The target is a single-stranded DNA-binding protein from Bacteroidota.

Target sequence: MNTLRNSVRLFGNVGQDPEIKTLENGNKLAKFSLATTEKFRDSKGEITEETTWHNLVVWGKQADTIEKYVKKGEKLLIEGRLTNRSYEAKDGTKKYITEIVVNEFLFAGLPKNKLNNEENVVAESDLPF

Starting binder: SPNETLGGMTRDEFFRFSRRFYSREFRRFLRRNPGASPADVAAWYDRAWDEFVRELNAALRAQ

Backbone model:
């Protein structure tokens, strides 16, 4: 499989609780947005942030996992395939819709319901990005 | 898993199906809404989800 031709990896936070659809055959689709935030240092040394929103679609057994465990704010690492469609509007400007069909994802955030103090001390404060 | 199918549709087939659907429907939307804002596109994308699922169900029945 030639994944190098079309592969994106994104690390970010879920924007809203996933929307789930159950197909006639019982399989599920999940749709949600993912926010990726990057920090930049400008020529004056000041830190700025830019946030990009991504439309994600998941199906199959991973959609079951999304339905059960993923809520707004969850941090995910994903790998998927990008589709981008454009059309030239009447005024000559180009318009776009972008979607990522997820191949795999991992939970990358801290466990929410935790009493693990040692791991909380380590996990958060020092992953600056 | 890489061999998982969606009712017989492979991951590649699903990707191509989704791409064809949204290419067609986004072009239609923009033709009808030439001044669409990014927010209008996002709202349209959310509404298109129901039609996508209906068309996907029909494609899966035809296999």
């Amino acid at each position: 499989m030639n994944t190098l031709r079309n592969s994106v990896r994104l690390f970010g936070n879920v924007g809203q609780d996933p929307e789930i659809k159950t197909l006639e055959n019982g399989n599920k689709l999940a749709k949600f947005s993912l926010a990726t935030t990057e920090k930049f240092r400008d020529s004056k040394g000041e830190i700025t942030e830019e946030t990009t929103w991504h439309n994600l679609v998941v199906w199959g057994k991973q959609a079951d996992t999304i339905e059960k465990y993923v809520k707004k704010g969850e941090k995910l690492l994903i790998e998927g395939r990008l589709t981008n469609r454009s059309y030239e509007a009447k005024d000559g400007t180009k318009k776009y819709i972008t979607e990522i069909v997820v191949n795999e994802f991992l939970f990358a955030g801290l466990p929410k319901n935790k009493l693990n103090n040692e791991e909380n001390v380590v996990a958060e404060s020092d992953l600056p990005f | 898993s890489p061999n998982e199918t969606l009712g017989g549709m492979t991951r590649d087939e699903f990707f191509r199906f989704s791409r064809r659907f949204y290419s067609r429907e986004f072009r239609r939307f923009l033709r009808r809404n030439p001044g669409a804002s990014p927010a209008d596109v996002a709202a349209w994308y959310d509404r298109a989800w129901d039609e996508f699922v209906r068309e996907l169900n029909a494609a899966l029945r035809a296999q």

All the structures and mutational effects described here come from computation, and none has been measured in an experiment.

## Design 1: R19Q/N57Q

R19Q/N57Q ranks about level with the starting binder. In the binder's first helix, Arg19 lies against the target's Arg85, and glutamine removes that clash of positive charges while shifting to target Thr83. In the second helix, Gln57 does what asparagine did, touching target Leu23 and Glu24 and hydrogen bonding to the Glu24 backbone. Binder Phe52 loses contact with target Leu29, perhaps offsetting any gain. The starting binder remains the current lead.

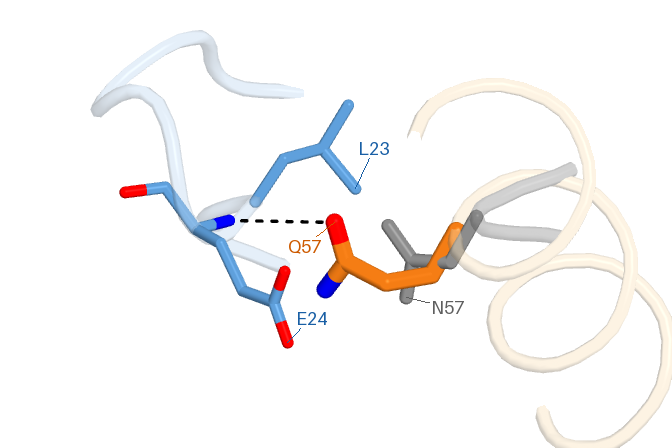
N57Q beside target Leu23 and Glu24, with the old side chain in gray, the new one in orange and target residues in blue. In every panel, a dashed line is a polar contact in that particular model; a bond that most other predictions lack is treated as absent in the text.

## Design 2: T5W/L6Y

With T5W/L6Y, the binder ranks far lower and has no reliable modelled position on the target. Both mutations enlarge its N-terminal loop, where Thr5 only grazes target Trp59 and Leu6 nestles against target Leu23, Asn27 and Trp59. Two aromatic rings may be more than this spot can hold. Neither is kept.

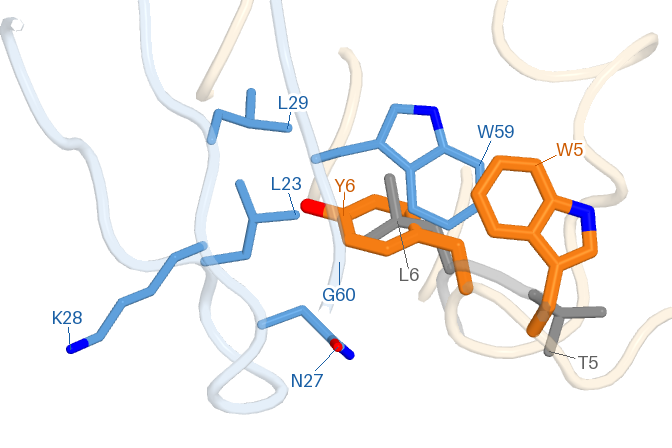
T5W/L6Y laid onto the earlier design's pose, near target Leu23, Asn27 and Trp59.

## Design 3: P34D/N57R

P34D/N57R is strongly disfavored by the calculation, which yields no trustworthy complex. Binder Pro34 hardly reaches the target, but its rigidity may shape the loop between the helices. Arginine at 57 might suit the acidic target Glu24, yet could be too long to preserve asparagine's backbone hydrogen bond. Either could be responsible, and both are dropped.

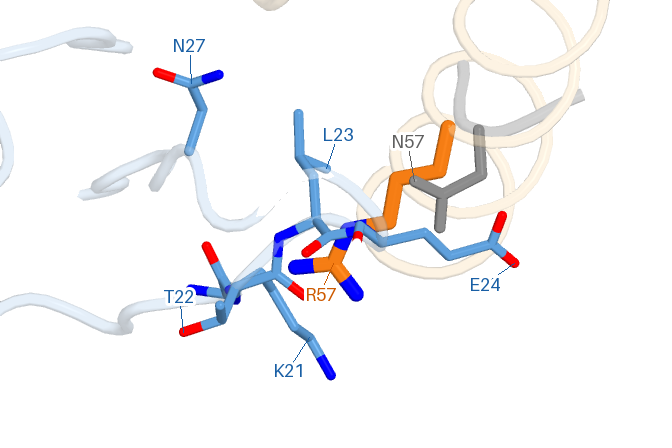
N57R superimposed on the earlier design's pose, beside target Leu23 and Glu24.

## Design 4: L6F/R11F

The pair L6F/R11F ranks much worse, again without a dependable binding mode. Binder Leu6 and Arg11, the latter in the first helix, both lean on target Trp59. This is the second steep drop involving a ring at position 6, which suggests that leucine's shape fits better, although each drop includes another mutation. The current lead stands.

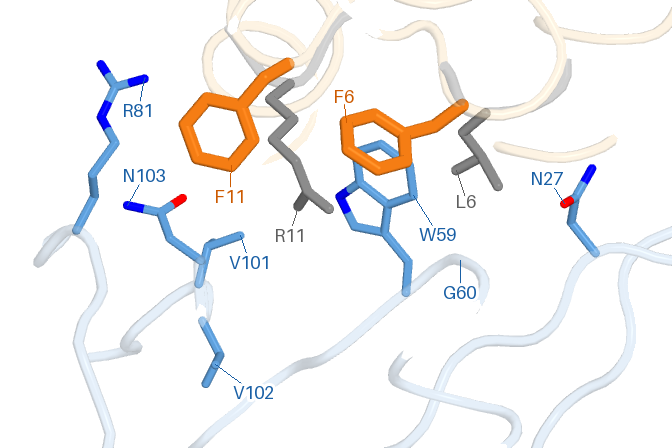
L6F/R11F placed on the earlier design's pose, around target Asn27, Trp59 and Val101.

## Design 5: R19H/L30F

R19H/L30F is predicted to bind more tightly. Binder His19 still touches target Arg85, but largely without arginine's charge, and it adds a hydrogen bond to target Thr83. Late in the same helix, Phe30 meets target Tyr87 and Lys95 as leucine did, now with a broader, flatter face. Binder Phe26 also reaches target Ser86, while the backbone of binder Ala36 loses its hydrogen bond to Lys95. Both mutations plausibly help, and they pass together into the current lead.

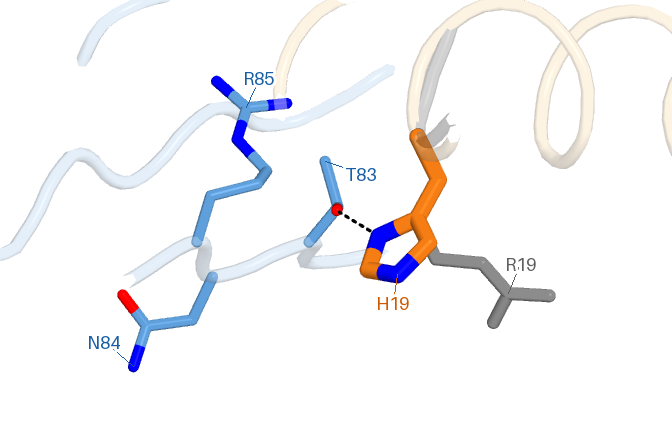
R19H next to target Thr83, Asn84 and Arg85.

## Design 6: F15Y/A36P

F15Y/A36P ranks lower than the current lead. In the first helix, binder Phe15 rests against target Arg81, Leu82, Thr83 and Val101. Tyrosine hydrogen bonds to the Leu82 backbone but gives up the nonpolar contacts with Leu82 and Val101, and binder Phe14 slips off target Val57. Loop position 36 has no consistent target contact before or after. Lost packing is the more visible explanation, though proline could also strain the loop. Both are discarded.

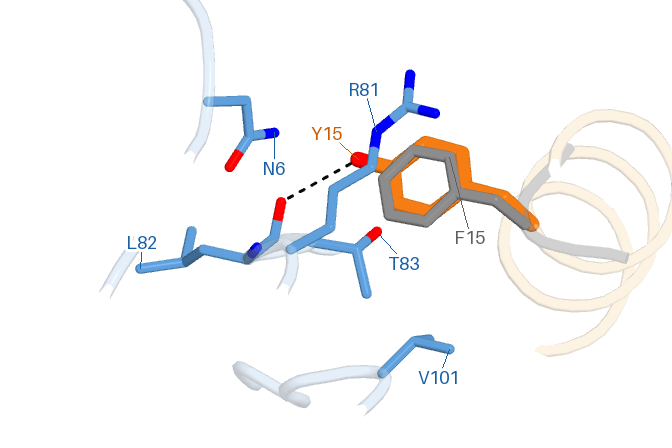
F15Y among target Arg81, Leu82, Thr83 and Val101.

## Design 7: S23D/R27N

The calculation favors S23D/R27N. Binder Ser23 by now only brushes target Arg85, whereas aspartate makes fuller contact and brings a complementary charge. One helical turn along, Asn27 keeps arginine's contact with target Tyr87 and adds a hydrogen bond to the backbone of target Ser86. Together they make this face of the helix less positive, which probably suits the basic strand opposite. This becomes the current lead.

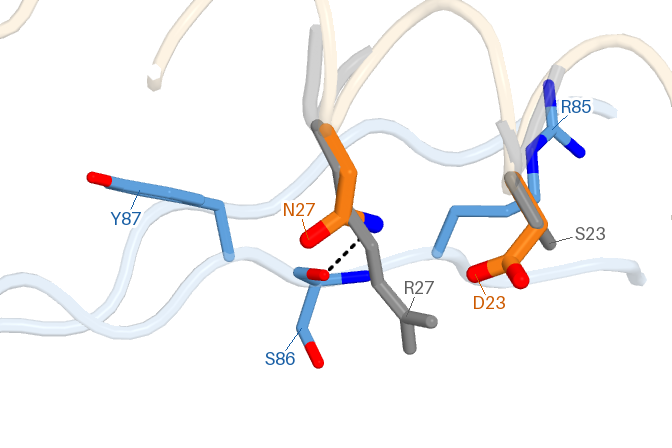
S23D/R27N facing target Arg85, Ser86 and Tyr87.

## Design 8: R11F/D23Q

R11F/D23Q is predicted to bind more weakly. That is despite binder Phe11 extending arginine's contact with target Trp59 to Arg81, Val101 and Asn103. Binder Gln23 still touches target Arg85 but lacks the negative charge, and two contacts disappear elsewhere: binder Asn27 with target Ser86, and binder Leu56 with target Leu29. These losses may outweigh the wider footprint of Phe11. The current lead is unchanged.

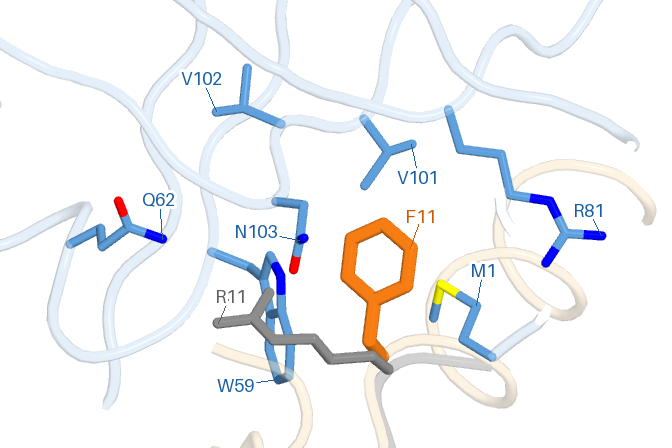
R11F near target Trp59, Arg81, Val101 and Asn103.

## Design 9: Y45W

On its own, Y45W ranks worse. From the second helix, binder Tyr45 touches target Lys31, Asn55, Ile97 and Glu99, and hydrogen bonds to Glu99. Tryptophan loses that bond and the Lys31 contact. Binder Val41 moves closer to the target, but Phe14 and Phe15 each shed a contact, and His19 loses its hydrogen bond to target Thr83. The larger ring seems to disturb how both helices sit, so tyrosine stays.

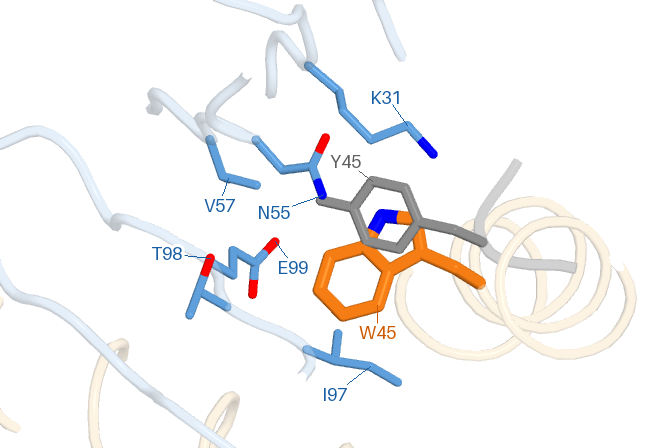
Y45W beside target Lys31, Asn55, Ile97 and Glu99.

## Design 10: Y22F/N57E

Y22F/N57E is disfavored by the calculation. Binder position 22, in the first helix, touches target Arg85 with or without its hydroxyl. Binder Glu57 retains asparagine's contacts with target Leu23 and Glu24, including the backbone hydrogen bond, but puts a negative charge beside Glu24. Repulsion is the likelier cause, since neutral glutamine was tolerated in design 1. Neither mutation is adopted.

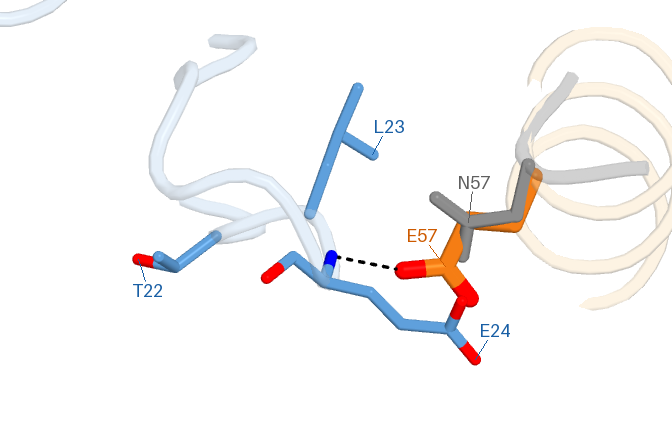
N57E alongside target Thr22, Leu23 and Glu24.

## Design 11: D23A/N57H

For D23A/N57H the ranking is far lower, and the binder cannot be placed with confidence. Alanine removes the binder's acid facing target Arg85, while histidine replaces the amide that bonds to the target's Glu24 backbone with a stiffer ring. Two separate polar contacts may thus be weakened at once. Asp23 and Asn57 remain in the current lead.

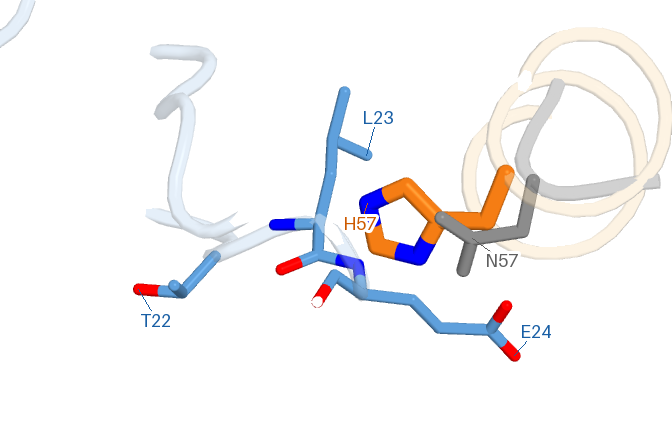
N57H overlaid on the earlier design's pose, near target Leu23 and Glu24.

## Design 12: T5F/F15V

T5F/F15V ranks far worse, with no convincing complex. Valine is probably too short to replace binder Phe15 across target Arg81, Leu82, Thr83 and Val101, and it is a poorer helix former. Phe5 also repeats the aromatic substitution at a loop position that scarcely meets target Trp59, so the loss cannot be assigned to one mutation. Both are set aside.

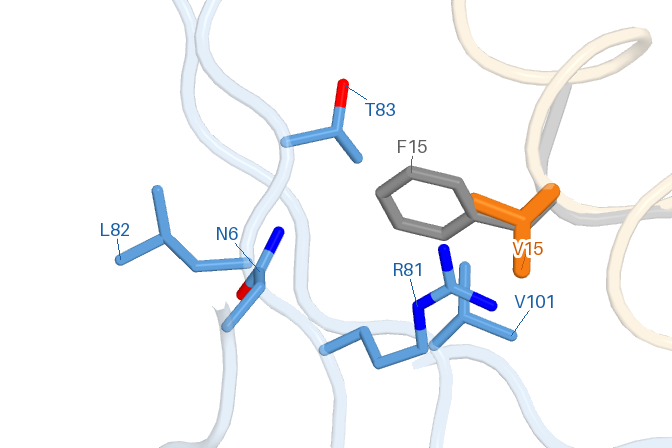
F15V laid onto the earlier design's pose, opposite target Arg81, Leu82, Thr83 and Val101.

## Design 13: F15Y

Taken alone, F15Y ranks below the current lead. Binder Tyr15 hydrogen bonds to both target Asn6 and the Leu82 backbone, yet again surrenders the packing against Leu82 and Val101. The added hydroxyl is therefore enough to cause a drop without the proline of design 6. Close nonpolar fit appears to matter more here than extra hydrogen bonds, and Phe15 is retained.

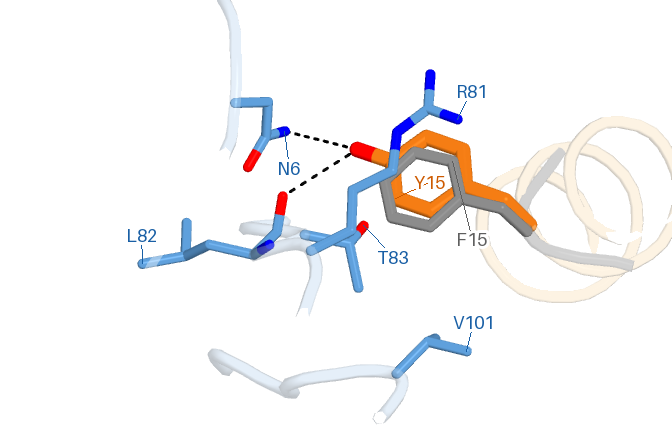
F15Y with target Asn6, Arg81, Leu82, Thr83 and Val101.

## Design 14: D12E/L56K

The calculation heavily disfavors D12E/L56K and finds no well-defined binding mode. Binder Asp12, early in the first helix, forms a salt bridge with target Arg81, and glutamate keeps the charge but alters the reach. Binder Leu56, in the second helix, covers target Leu23 and Leu29. A charged lysine against two leucines looks the more damaging mutation, though it is not tested alone. Neither goes forward.

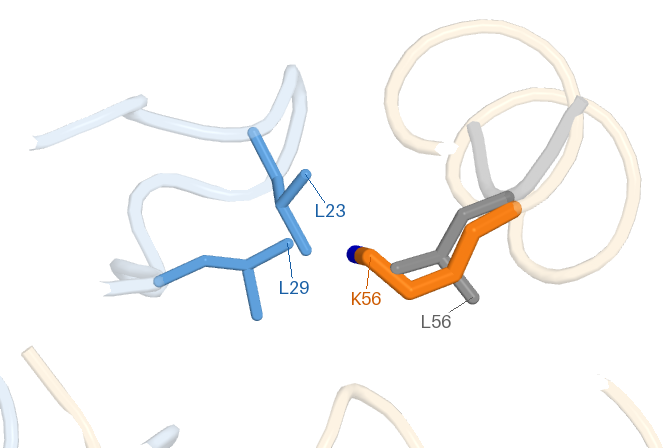
L56K set on the earlier design's pose, against target Leu23 and Leu29.

## Design 15: F14E/N57V

F14E/N57V falls far down the ranking, leaving the binder's placement uncertain. In the first helix, binder Phe14 lies against target Leu29, Val57, Trp59 and Val101, a hydrophobic patch where burying glutamate should be costly. Valine at binder position 57 also has no side-chain group to hydrogen bond with the target's Glu24 backbone. Both could contribute, and the current lead holds.

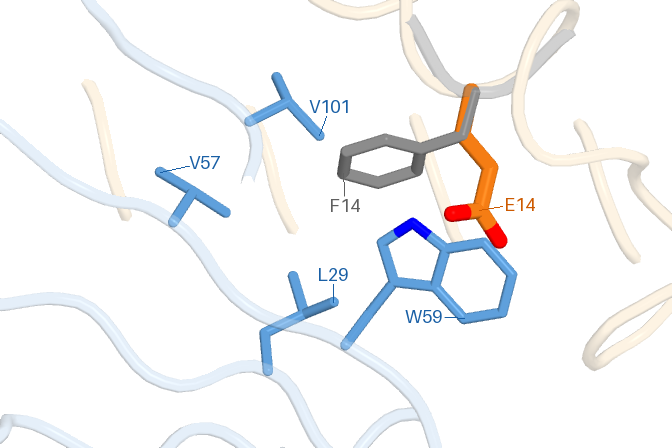
F14E superimposed on the earlier design's pose, among target Leu29, Val57, Trp59 and Val101.

## Design 16: S18F

The single mutation S18F ranks higher. Binder Ser18, in the first helix, offers just a hydrogen bond to target Glu99. Phenylalanine trades it for contact with target Val57, Thr83, Glu99 and Val101, apparently filling spare room beside binder Phe14 and Phe15. Nearby contacts rearrange: binder Tyr45 and Trp49 gain hydrogen bonds to target Arg85 and Glu19, respectively, while binder His19 and Asp23 leave Arg85. Phe18 joins the current lead.

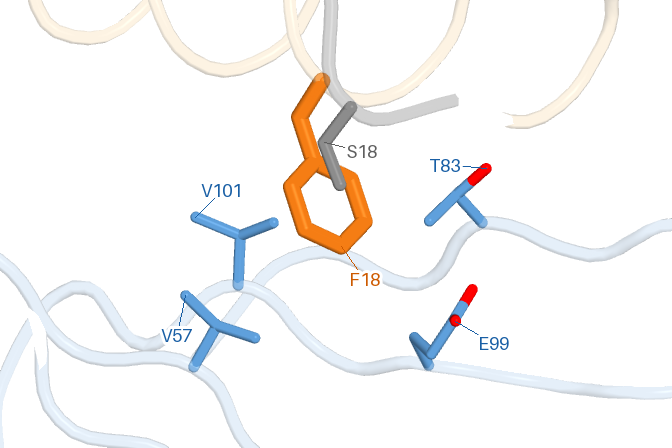
S18F amid target Val57, Thr83, Glu99 and Val101.

## Design 17: F18Y

F18Y leaves the ranking essentially unchanged. Binder Tyr18 touches the same four target residues and restores a hydrogen bond to Glu99. That bond may only repay the cost of taking a hydroxyl out of water. Unlike at position 15, the packing survives, which may explain why tyrosine is tolerated here. The current lead keeps phenylalanine.

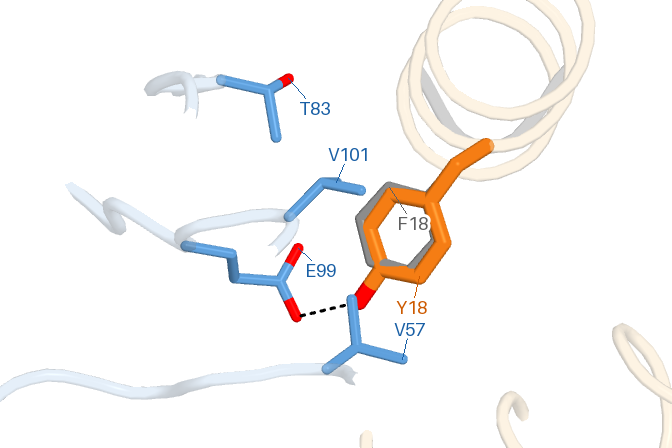
F18Y with target Val57, Thr83, Glu99 and Val101.

## Design 18: V41D/W49F

With V41D/W49F, the binder is predicted to bind more tightly. In its second helix, Val41 makes only glancing contact with target Tyr87 and Ile97, whereas aspartate forms a salt bridge with target Lys95. Binder Phe49 loses tryptophan's hydrogen bond to target Glu19 and its reach to Val57, but still touches Glu19, Lys21, Leu29 and Lys31. Elsewhere, binder Asp23 forms a salt bridge with target Arg85 as Tyr22 and Tyr45 lose contact with it, and binder Phe26 gains target Lys95 and Tyr96. Better charge pairing is a plausible reason, but the two mutations cannot be separated. Both are kept.

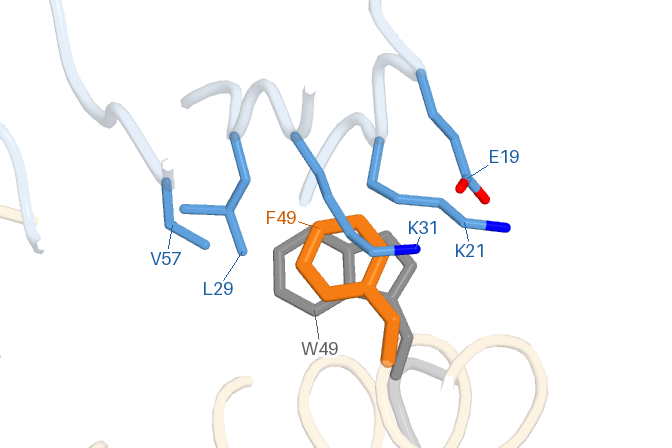
W49F beside target Glu19, Lys21, Leu29, Lys31 and Val57.

## What the target wants from a binder

Design 18 is the best overall. It carries S18F/R19H/S23D/R27N/L30F/V41D/W49F, ranks far higher than the starting binder and has a confidently predicted interface.

Final binder: SPNETLGGMTRDEFFRFFHRFYDREFNRFFRRNPGASPADDAAWYDRAFDEFVRELNAALRAQ

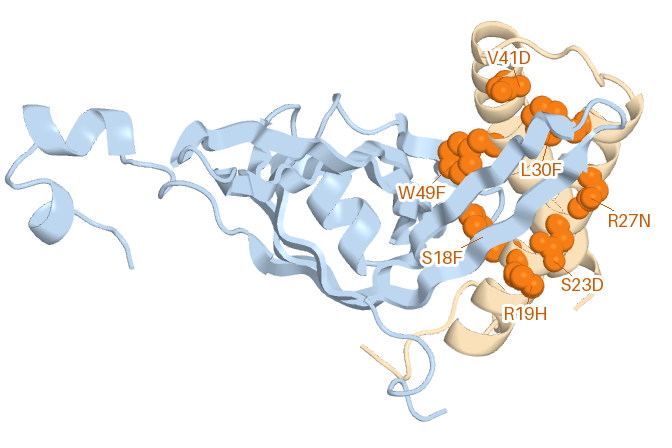
The whole final complex, with the target in pale blue, the binder in pale orange and side chains that differ from the start as orange spheres.

The predictions favor an aromatic core laid across the target's strands. Binder Phe14, Phe15 and Phe18 together cover target Leu29, Val57, Trp59, Leu82, Thr83 and Val101. Single mutations support phenylalanine over tyrosine at 15, either ring at 18, and tyrosine over tryptophan at 45. Binder Phe26 and Phe30 extend the packing to target Tyr87 and Lys95, while Leu6, Phe49 and Leu56 cover the area around target Leu23 and Leu29.

Around that core, the favored design matches charges. Binder Asp12, Asp23, Asp41, Asp46 and Asp50 pair with target Arg81, Arg85, Lys95, Lys31 and Lys21, respectively, and binder Arg61 pairs with target Glu24. Neutral polar side chains suit binder position 19, where histidine bonds to target Thr83, and position 57, where asparagine or glutamine bonds to the Glu24 backbone.

On the less certain evidence of paired mutations, the predictions argue against charges at binder positions 14, 56 and 57, a small side chain at 15, rings at 5 and 6, and removing the acid at 23. They also disfavor a new hydrogen bond that comes at the expense of well-fitted nonpolar packing.